Substitutions in a nanobody against a Triticeae RING-type protein

The target was a RING-type domain-containing protein from Triticeae, possibly represented here by only one domain. Its site combined helical segments with loops carrying cysteine, histidine and acidic residues.

Target sequence: MEPPRTSLKSGSCDDLKNGRRKMMEEYEAGLAGLLELQALEREMRELVPAATSAIALLATPRVGDTRETYCHVCHDDFEEGDKLRAMPCAHSFHQRCIFRALSVNRLCPVCSYELPGDYLEMP

Starting nanobody: QVQLVETGGGLVQTGGSLRLSCKASGRIFRLADMGWFRQAPGKERDFVAKITAVVDVTTYADSVKGRFTISRDNASNMVYLLMNNLKPEDTAVYYCAAARLGRGRPLKEEDYDYWGQGTQVTVSS

Structure prediction before any mutation:
Amino acid sequence: MEPPRTSLKSGSCDDLKNGRRKMMEEYEAGLAGLLELQALEREMRELVPAATSAIALLATPRVGDTRETYCHVCHDDFEEGDKLRAMPCAHSFHQRCIFRALSVNRLCPVCSYELPGDYLEMP
Amino acid sequence: QVQLVETGGGLVQTGGSLRLSCKASGRIFRLADMGWFRQAPGKERDFVAKITAVVDVTTYADSVKGRFTISRDNASNMVYLLMNNLKPEDTAVYYCAAARLGRGRPLKEEDYDYWGQGTQVTVSS
Repeated sequence: MEPPRTSLKSGSCDDLKNGRRKMMEEYEAGLAGLLELQALEREMRELVPAATSAIALLATPRVGDTRETYCHVCHDDFEEGDKLRAMPCAHSFHQRCIFRALSVNRLCPVCSYELPGDYLEMP
Repeated sequence: QVQLVETGGGLVQTGGSLRLSCKASGRIFRLADMGWFRQAPGKERDFVAKITAVVDVTTYADSVKGRFTISRDNASNMVYLLMNNLKPEDTAVYYCAAARLGRGRPLKEEDYDYWGQGTQVTVSS
């Protein structure tokens, strides 16, 4: 049994209700497709380490002064005395964790905010 | 078109061992947290283990701690689940999953963006 493919001509209540459901389904499918395209775009990017000078200039917030209560790289809680670094986008991490992440790729692990890259990878 | 493909499932006796493998496509693997889930018949899909990108920190469900080991090989885009001392309650379909960095602590099914098709593990008495 094939599902109905289109019904754009009728103005009955059932047709309007079916039209609303179909639009919601198409919106949800479109959103899923957009998220997949964003993931594919990130996958296709070459990994570019952040410039050492940009890493060195990252802010050093104190535990308790950050939006986060844990590091998104290692998933461990921030504890009093930990060394932290914040990206310009204000996302904070354990210093050791973000230094290692940025030596692989210059993007914020949370939001993909982009730091200056290593000069060898710049066009 | 990210793909995860599990292999290594099968039938094993109680107390036995299996190693599951998950091949990930693409460069995203180096920047993804990777996990294993399992689903027994009639049950919800449950967290088994995860390993973070970059720093390789591991987390295990209590029911598998000390028996299972998750590991990753970035050069081959592989994730492994070594399962020792298997019990009948470990019988399930095992799924490999990937979460982009920034998903927080991906312990729940909805925290993972990409999934494999699963591989059956059956532990007989």

Residues were numbered sequentially along each chain, without an antibody numbering scheme. All structures and binding effects described here were inferred by computation, and none was measured.

Step 1 combined R27N in CDR1 with R105S in CDR3. Binder Arg27 had grazed target Glu43 and Met44, while binder Arg105 had lain against target Tyr70 and His75, hydrogen-bonded to the His75 backbone and formed a salt bridge with Asp77. The predicted effect was strongly negative, and the starting design remained the current lead. No reliable pose emerged. Serine was probably too short to replace those contacts, although the substitutions were not tested separately.

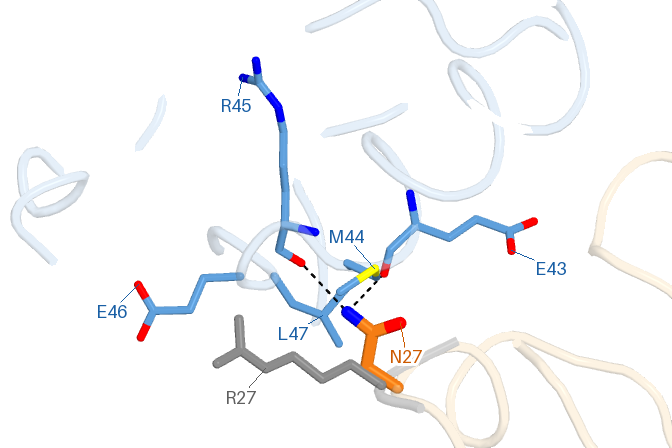
R27N near target Glu43 and Met44, with the old side chain gray, the new one orange and target residues blue. Here and below, any dashes link polar atoms that lie close in one sampled model; the description keeps to bonds found in a majority of the models.

Step 2 paired I28T with V54I. Binder Ile28 had rested on target Glu43, and Val54 in CDR2 on target Arg100 and Ala101, with a backbone hydrogen bond to Arg100. The predicted effect was positive, and both substitutions entered the current lead. Thr28 had no consistent contact in this model, whereas Ile54 kept the valine's interactions and also reached target Val104. Fuller nonpolar coverage of that helix may have helped, but neither substitution could be credited alone.

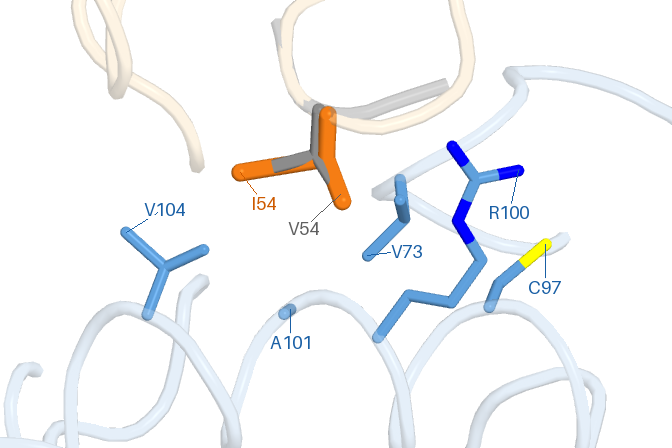
V54I beside target Arg100, Ala101 and Val104.

Step 3 introduced G102F where the binder's backbone had hydrogen-bonded to that of target Pro109. This had a large negative predicted effect and was not retained. Phe102 met target Val110, but the backbone bond disappeared, as did the packing of binder Asp33 on target His75 and binder Ile54 on target Val104. Close approach of the backbones probably depended on glycine's small size or flexibility.

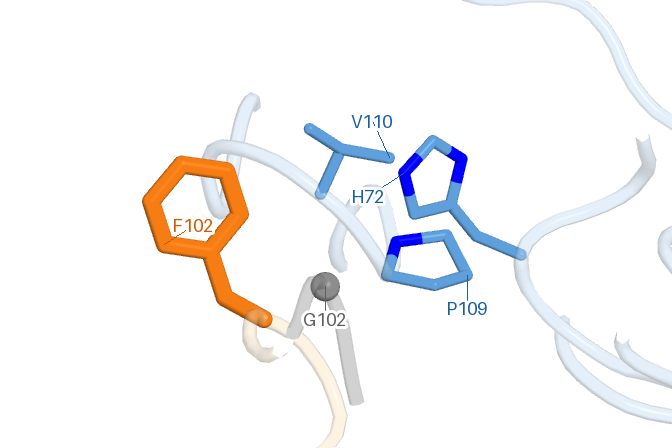
G102F with target His72, Pro109 and Val110.

Step 4 combined K50T and G102W. Binder Lys50 had both touched and hydrogen-bonded to target His75, and Gly102 had supplied the backbone bond to target Pro109. The predicted effect was again strongly negative, leaving the current lead unchanged. The variant could not be placed confidently. Tryptophan plausibly repeated the difficulty seen with phenylalanine, and threonine may have fallen short of His75.

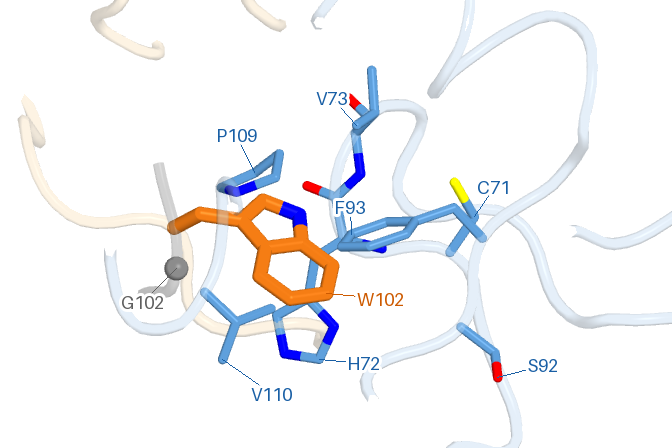
G102W overlaid on the earlier pose, near target His72, Pro109 and Val110.

Step 5 comprised G26L, D33W, G104K and R105I. Binder Gly26 had made no persistent contact. Asp33, Gly104 and Arg105 had all hydrogen-bonded to target His75, with Arg105 also engaging target Tyr70 and Asp77. Together they produced a strongly negative predicted effect and were discarded. No dependable pose was obtained. Replacing polar partners of His75 with hydrophobic groups was a likely cause, though individual contributions were unresolved.

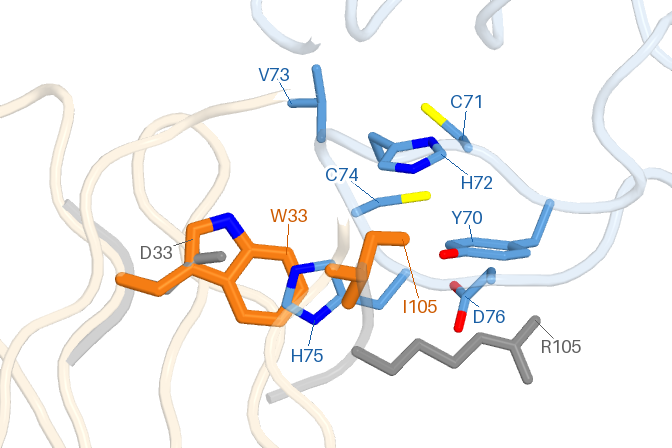
R105I and D33W overlaid on the earlier pose, near target Tyr70, Cys74 and His75.

Step 6 made the single substitution P106A, at a binder proline that had leaned on target His75. Its predicted effect was positive, and it joined the current lead. Ala106 only brushed the histidine, but neighbouring binder Arg105 gained a hydrogen bond to it through its own backbone. Removing the proline ring may have freed CDR3 to adopt a better bonding geometry.

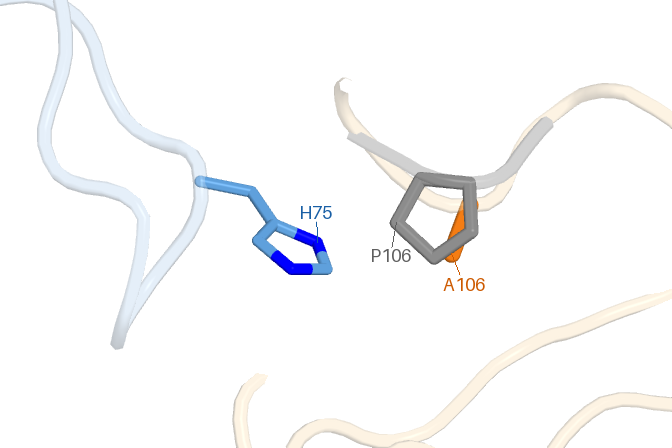
P106A beside target His75, with the old binder overlaid on the new pose.

Step 7 brought together R30L, L31H, T52F and I54W. Binder Arg30 had contacted target Val104; Leu31, target Leu47 and Asn105; Thr52, target Cys74 and His75; and Ile54, target Arg100, Ala101 and Val104. The set was dropped after a strongly negative predicted effect. Its pose was uncertain. New aromatic rings at closely fitted positions may have crowded the interface.

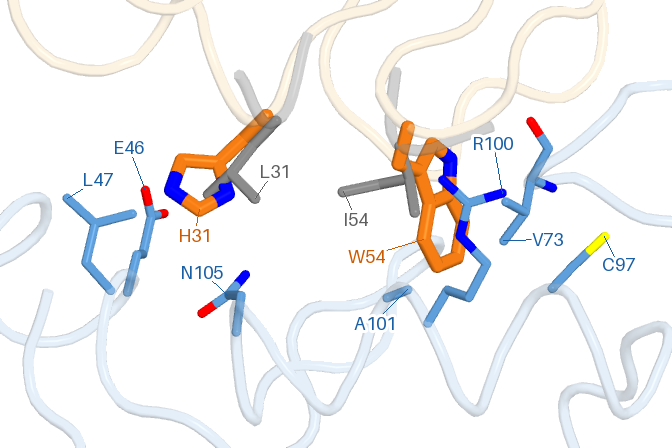
I54W and L31H overlaid on the earlier pose, near target Leu47, Arg100, Ala101 and Asn105.

Step 8 paired T52W with R105N. Binder Thr52 had sat against target Cys74 and His75, and Arg105 had spanned target Tyr70, His75 and Asp77. The predicted effect was large and negative, so neither was kept. Again the modelling gave no trustworthy pose. Tryptophan may have been too bulky, asparagine too short, or both.

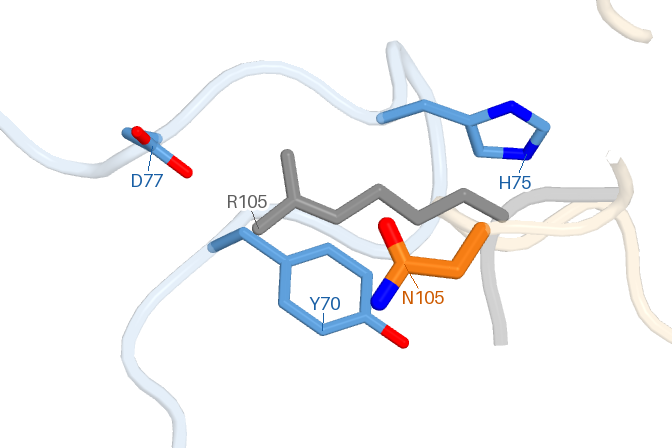
R105N overlaid on the earlier pose, with target Tyr70, His75 and Asp77.

Step 9 tested L31S, at the binder leucine lying against target Leu47 and Asn105. A negative predicted effect left the current lead in place. Ser31 made no lasting contact. Binder Ile54 gained target Val73, but both it and binder Arg30 lost target Val104, and binder Thr28 lost target Glu46. The leucine's nonpolar bulk therefore appeared to help seat its neighbours against the helices.

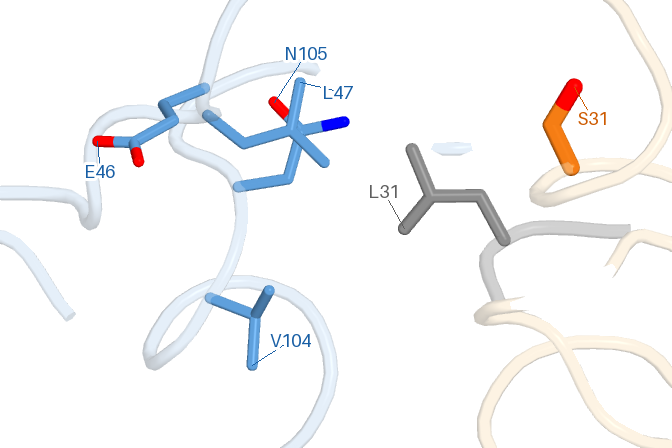
L31S with target Glu46, Leu47, Val104 and Asn105.

Step 10 introduced G104M at a binder glycine that by then only skimmed target Tyr70, His72 and His75. The predicted effect was negative, and glycine was retained. Met104 made only marginal contact with Tyr70 and His75, while binder Asp33 and Arg105 stopped packing against His75. The added side chain seemed to disturb the histidine's surroundings without offering compensation.

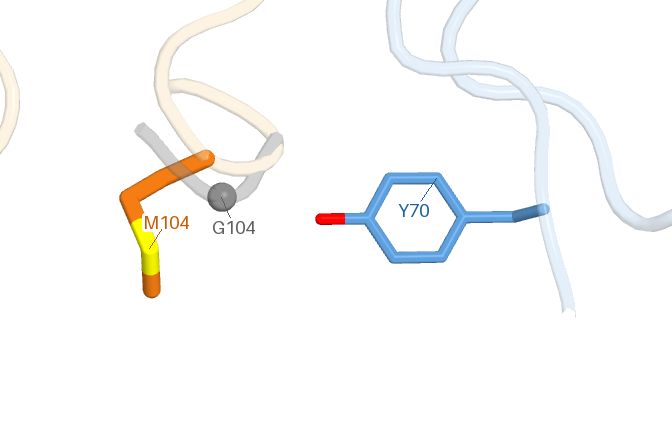
G104M near target Tyr70.

Step 11 combined A53V and R100E. Binder Ala53 had lightly touched target Val73, and binder Arg100 had formed a salt bridge with target Glu46. Their predicted effect was strongly negative, and neither was carried forward. Val53 remained peripheral, and Glu100 found no stable partner. Binder Thr28 also lost target Glu43, and binder Arg30 lost target Val104. Charge repulsion from the acidic helix was the likelier explanation, though it was not isolated.

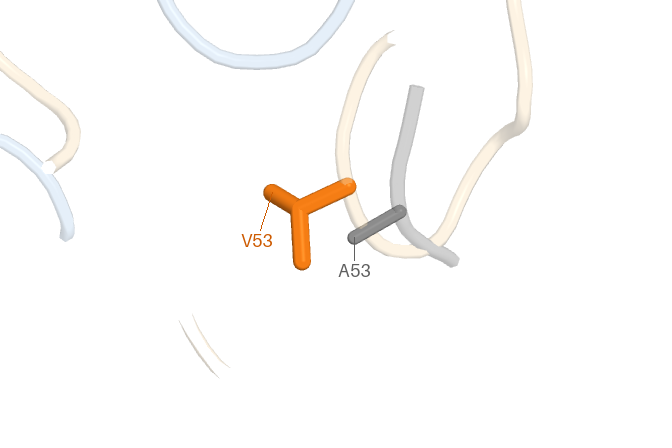
A53V, with no target residue close enough to be drawn.

Step 12 made V55F, where the binder valine had nestled among target Val73, Cys74, Cys97 and Arg100. The predicted effect proved strongly negative, and valine stayed. Phe55 kept these partners except Cys74, and binder Ile54 picked up Val73. In CDR1, however, Thr28, Arg30 and Leu31 lost target Glu43, Val104 and Leu47, respectively. An oversized ring may have shifted the nanobody away from the helices.

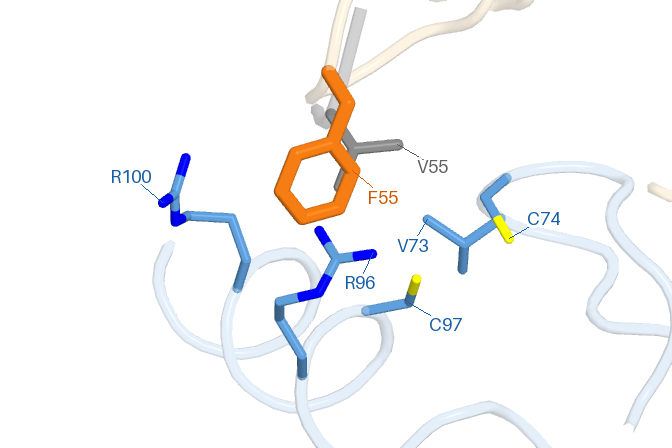
V55F among target Val73, Cys74, Cys97 and Arg100.

Step 13 comprised R30I, A32Y, V57T and L101M. Binder Arg30 had rested on target Val104 and Val57 on target Cys74; Ala32 had no regular partner, and Leu101 only grazed target Pro109 and Val110. The predicted effect was positive, and all four passed into the current lead. Ile30 and Thr57 kept the existing contacts, Tyr32 added none, and Met101 settled against target Val73 and Pro109. Binder Gly104 regained its backbone bond to target His75, although binder Arg105 no longer packed there. Flexible methionine may have fitted this nonpolar patch better, but the gain belonged to the group.

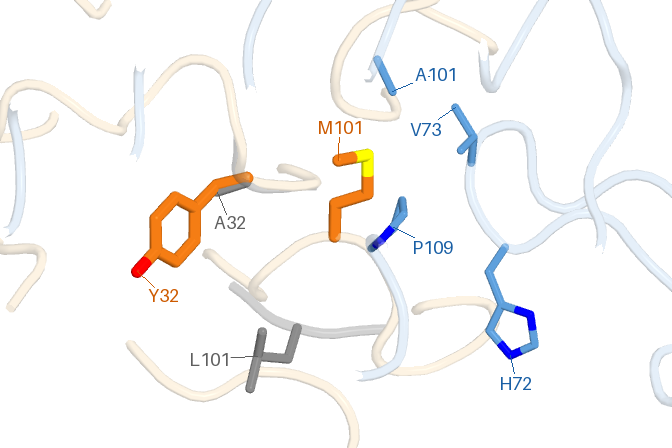
L101M and A32Y near target Val73 and Pro109, with the old binder overlaid on the new pose.

Step 14 combined T28G, T57V, M101I and A106L. Binder Thr28 had contacted target Glu43 and Glu46; Thr57, target Cys74; and Met101, target Val73 and Pro109. Ala106 had brushed target His75. The predicted effect was essentially neutral, and the current lead stood. Val57 and Ile101 preserved their predecessors' contacts, Gly28 lost its own, and Leu106 lay against His75. Binder Arg27 gained a salt bridge with target Glu43, while binder Arg105 lost the bond from its backbone to His75. Gains and losses may have cancelled.

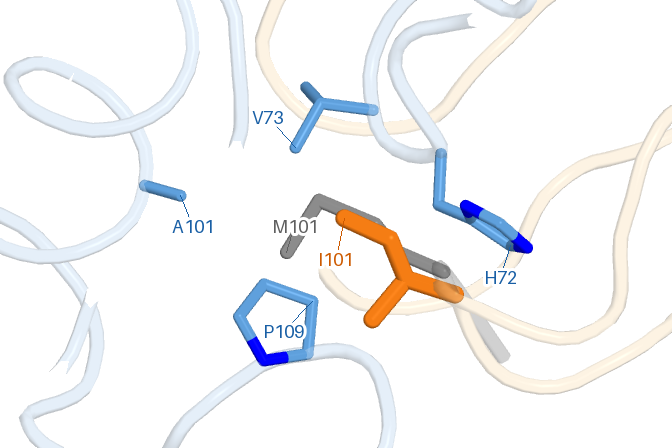
M101I with target His72, Val73, Ala101 and Pro109.

Step 15 paired L31R with I54L. Binder Leu31 had adjoined target Leu47 and Asn105, and Ile54 had covered target Arg100, Ala101 and Val104. A large negative predicted effect excluded the pair. Arg31 only skirted target Asn105, Leu107 and Ser112. Leu54 contacted target Val73, Ala101 and Val104 and made a backbone bond to target Arg100. Binder Arg105 regained packing on target His75, but binder Gly104 lost its bond there and binder Arg100 its salt bridge with target Glu46. As with serine, losing the hydrophobic contact at position 31 probably contributed.

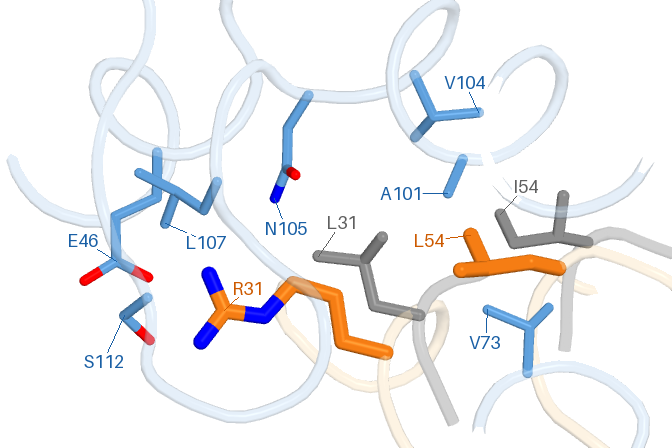
I54L and L31R near target Val73, Ala101, Val104 and Asn105.

Step 16 combined T57M and R105Q. Binder Thr57 had touched target Cys74, and Arg105 had engaged target Tyr70, His75 and Asp77. The predicted effect was about neutral, so the current lead was kept. Met57 still met Cys74. Gln105 preserved the Tyr70 contact and the hydrogen bonds to His75, but not the salt bridge. Length and hydrogen bonding may thus have mattered more than charge, unless methionine masked a loss.

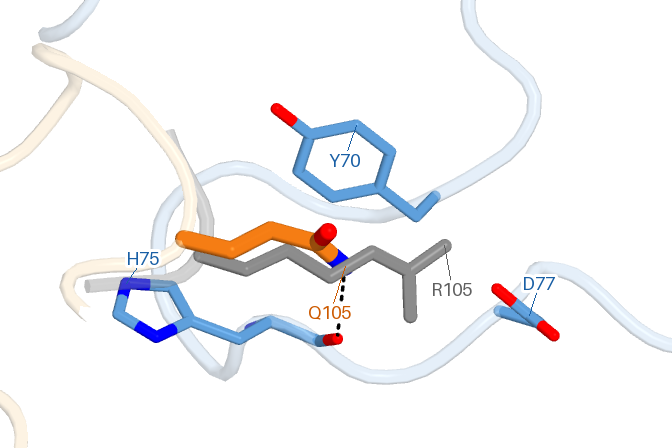
R105Q with target Tyr70, His75 and Asp77.

The best design came from step 13 and carried I28T, R30I, A32Y, V54I, V57T, L101M and P106A. Its interface was confidently modelled, and the predicted effect relative to the start was strongly positive.

Final nanobody: QVQLVETGGGLVQTGGSLRLSCKASGRTFILYDMGWFRQAPGKERDFVAKITAIVDTTTYADSVKGRFTISRDNASNMVYLLMNNLKPEDTAVYYCAAARMGRGRALKEEDYDYWGQGTQVTVSS

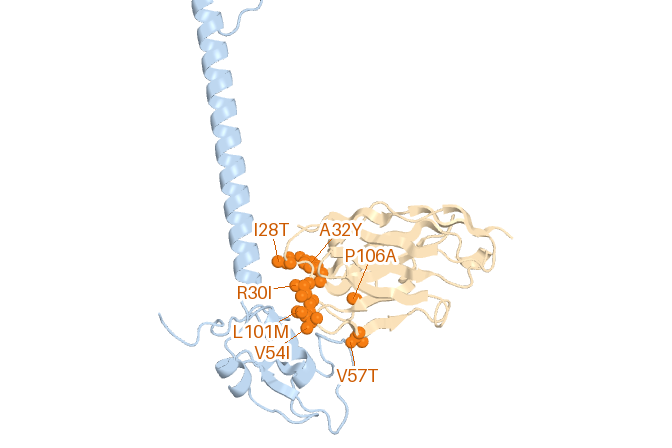
The final complex, with the target pale blue, the binder pale orange and side chains differing from the start as orange spheres.

Overall, the predictions favored surrounding target His75 with hydrogen-bonding partners: binder Asp33, Lys50, the Gly104 backbone and a long polar residue at 105, with alanine preferred to proline at 106. They also favored aliphatic packing, from binder Leu31 on target Leu47, Ile30 and Ile54 on target Val104, compact Val55 among target Val73, Cys74 and Cys97, and methionine or isoleucine at 101 on target Val73 and Pro109. A positive charge at binder position 100 appeared to suit target Glu46, while position 57 tolerated several side chains. The predictions disfavored bulk in place of binder Gly102, Gly104 or Val55, and polar replacements for Leu31. Aromatics at binder positions 33, 52 and 54, glutamate at 100, and serine, asparagine or isoleucine at 105 also fared poorly, though each was tested only alongside other substitutions.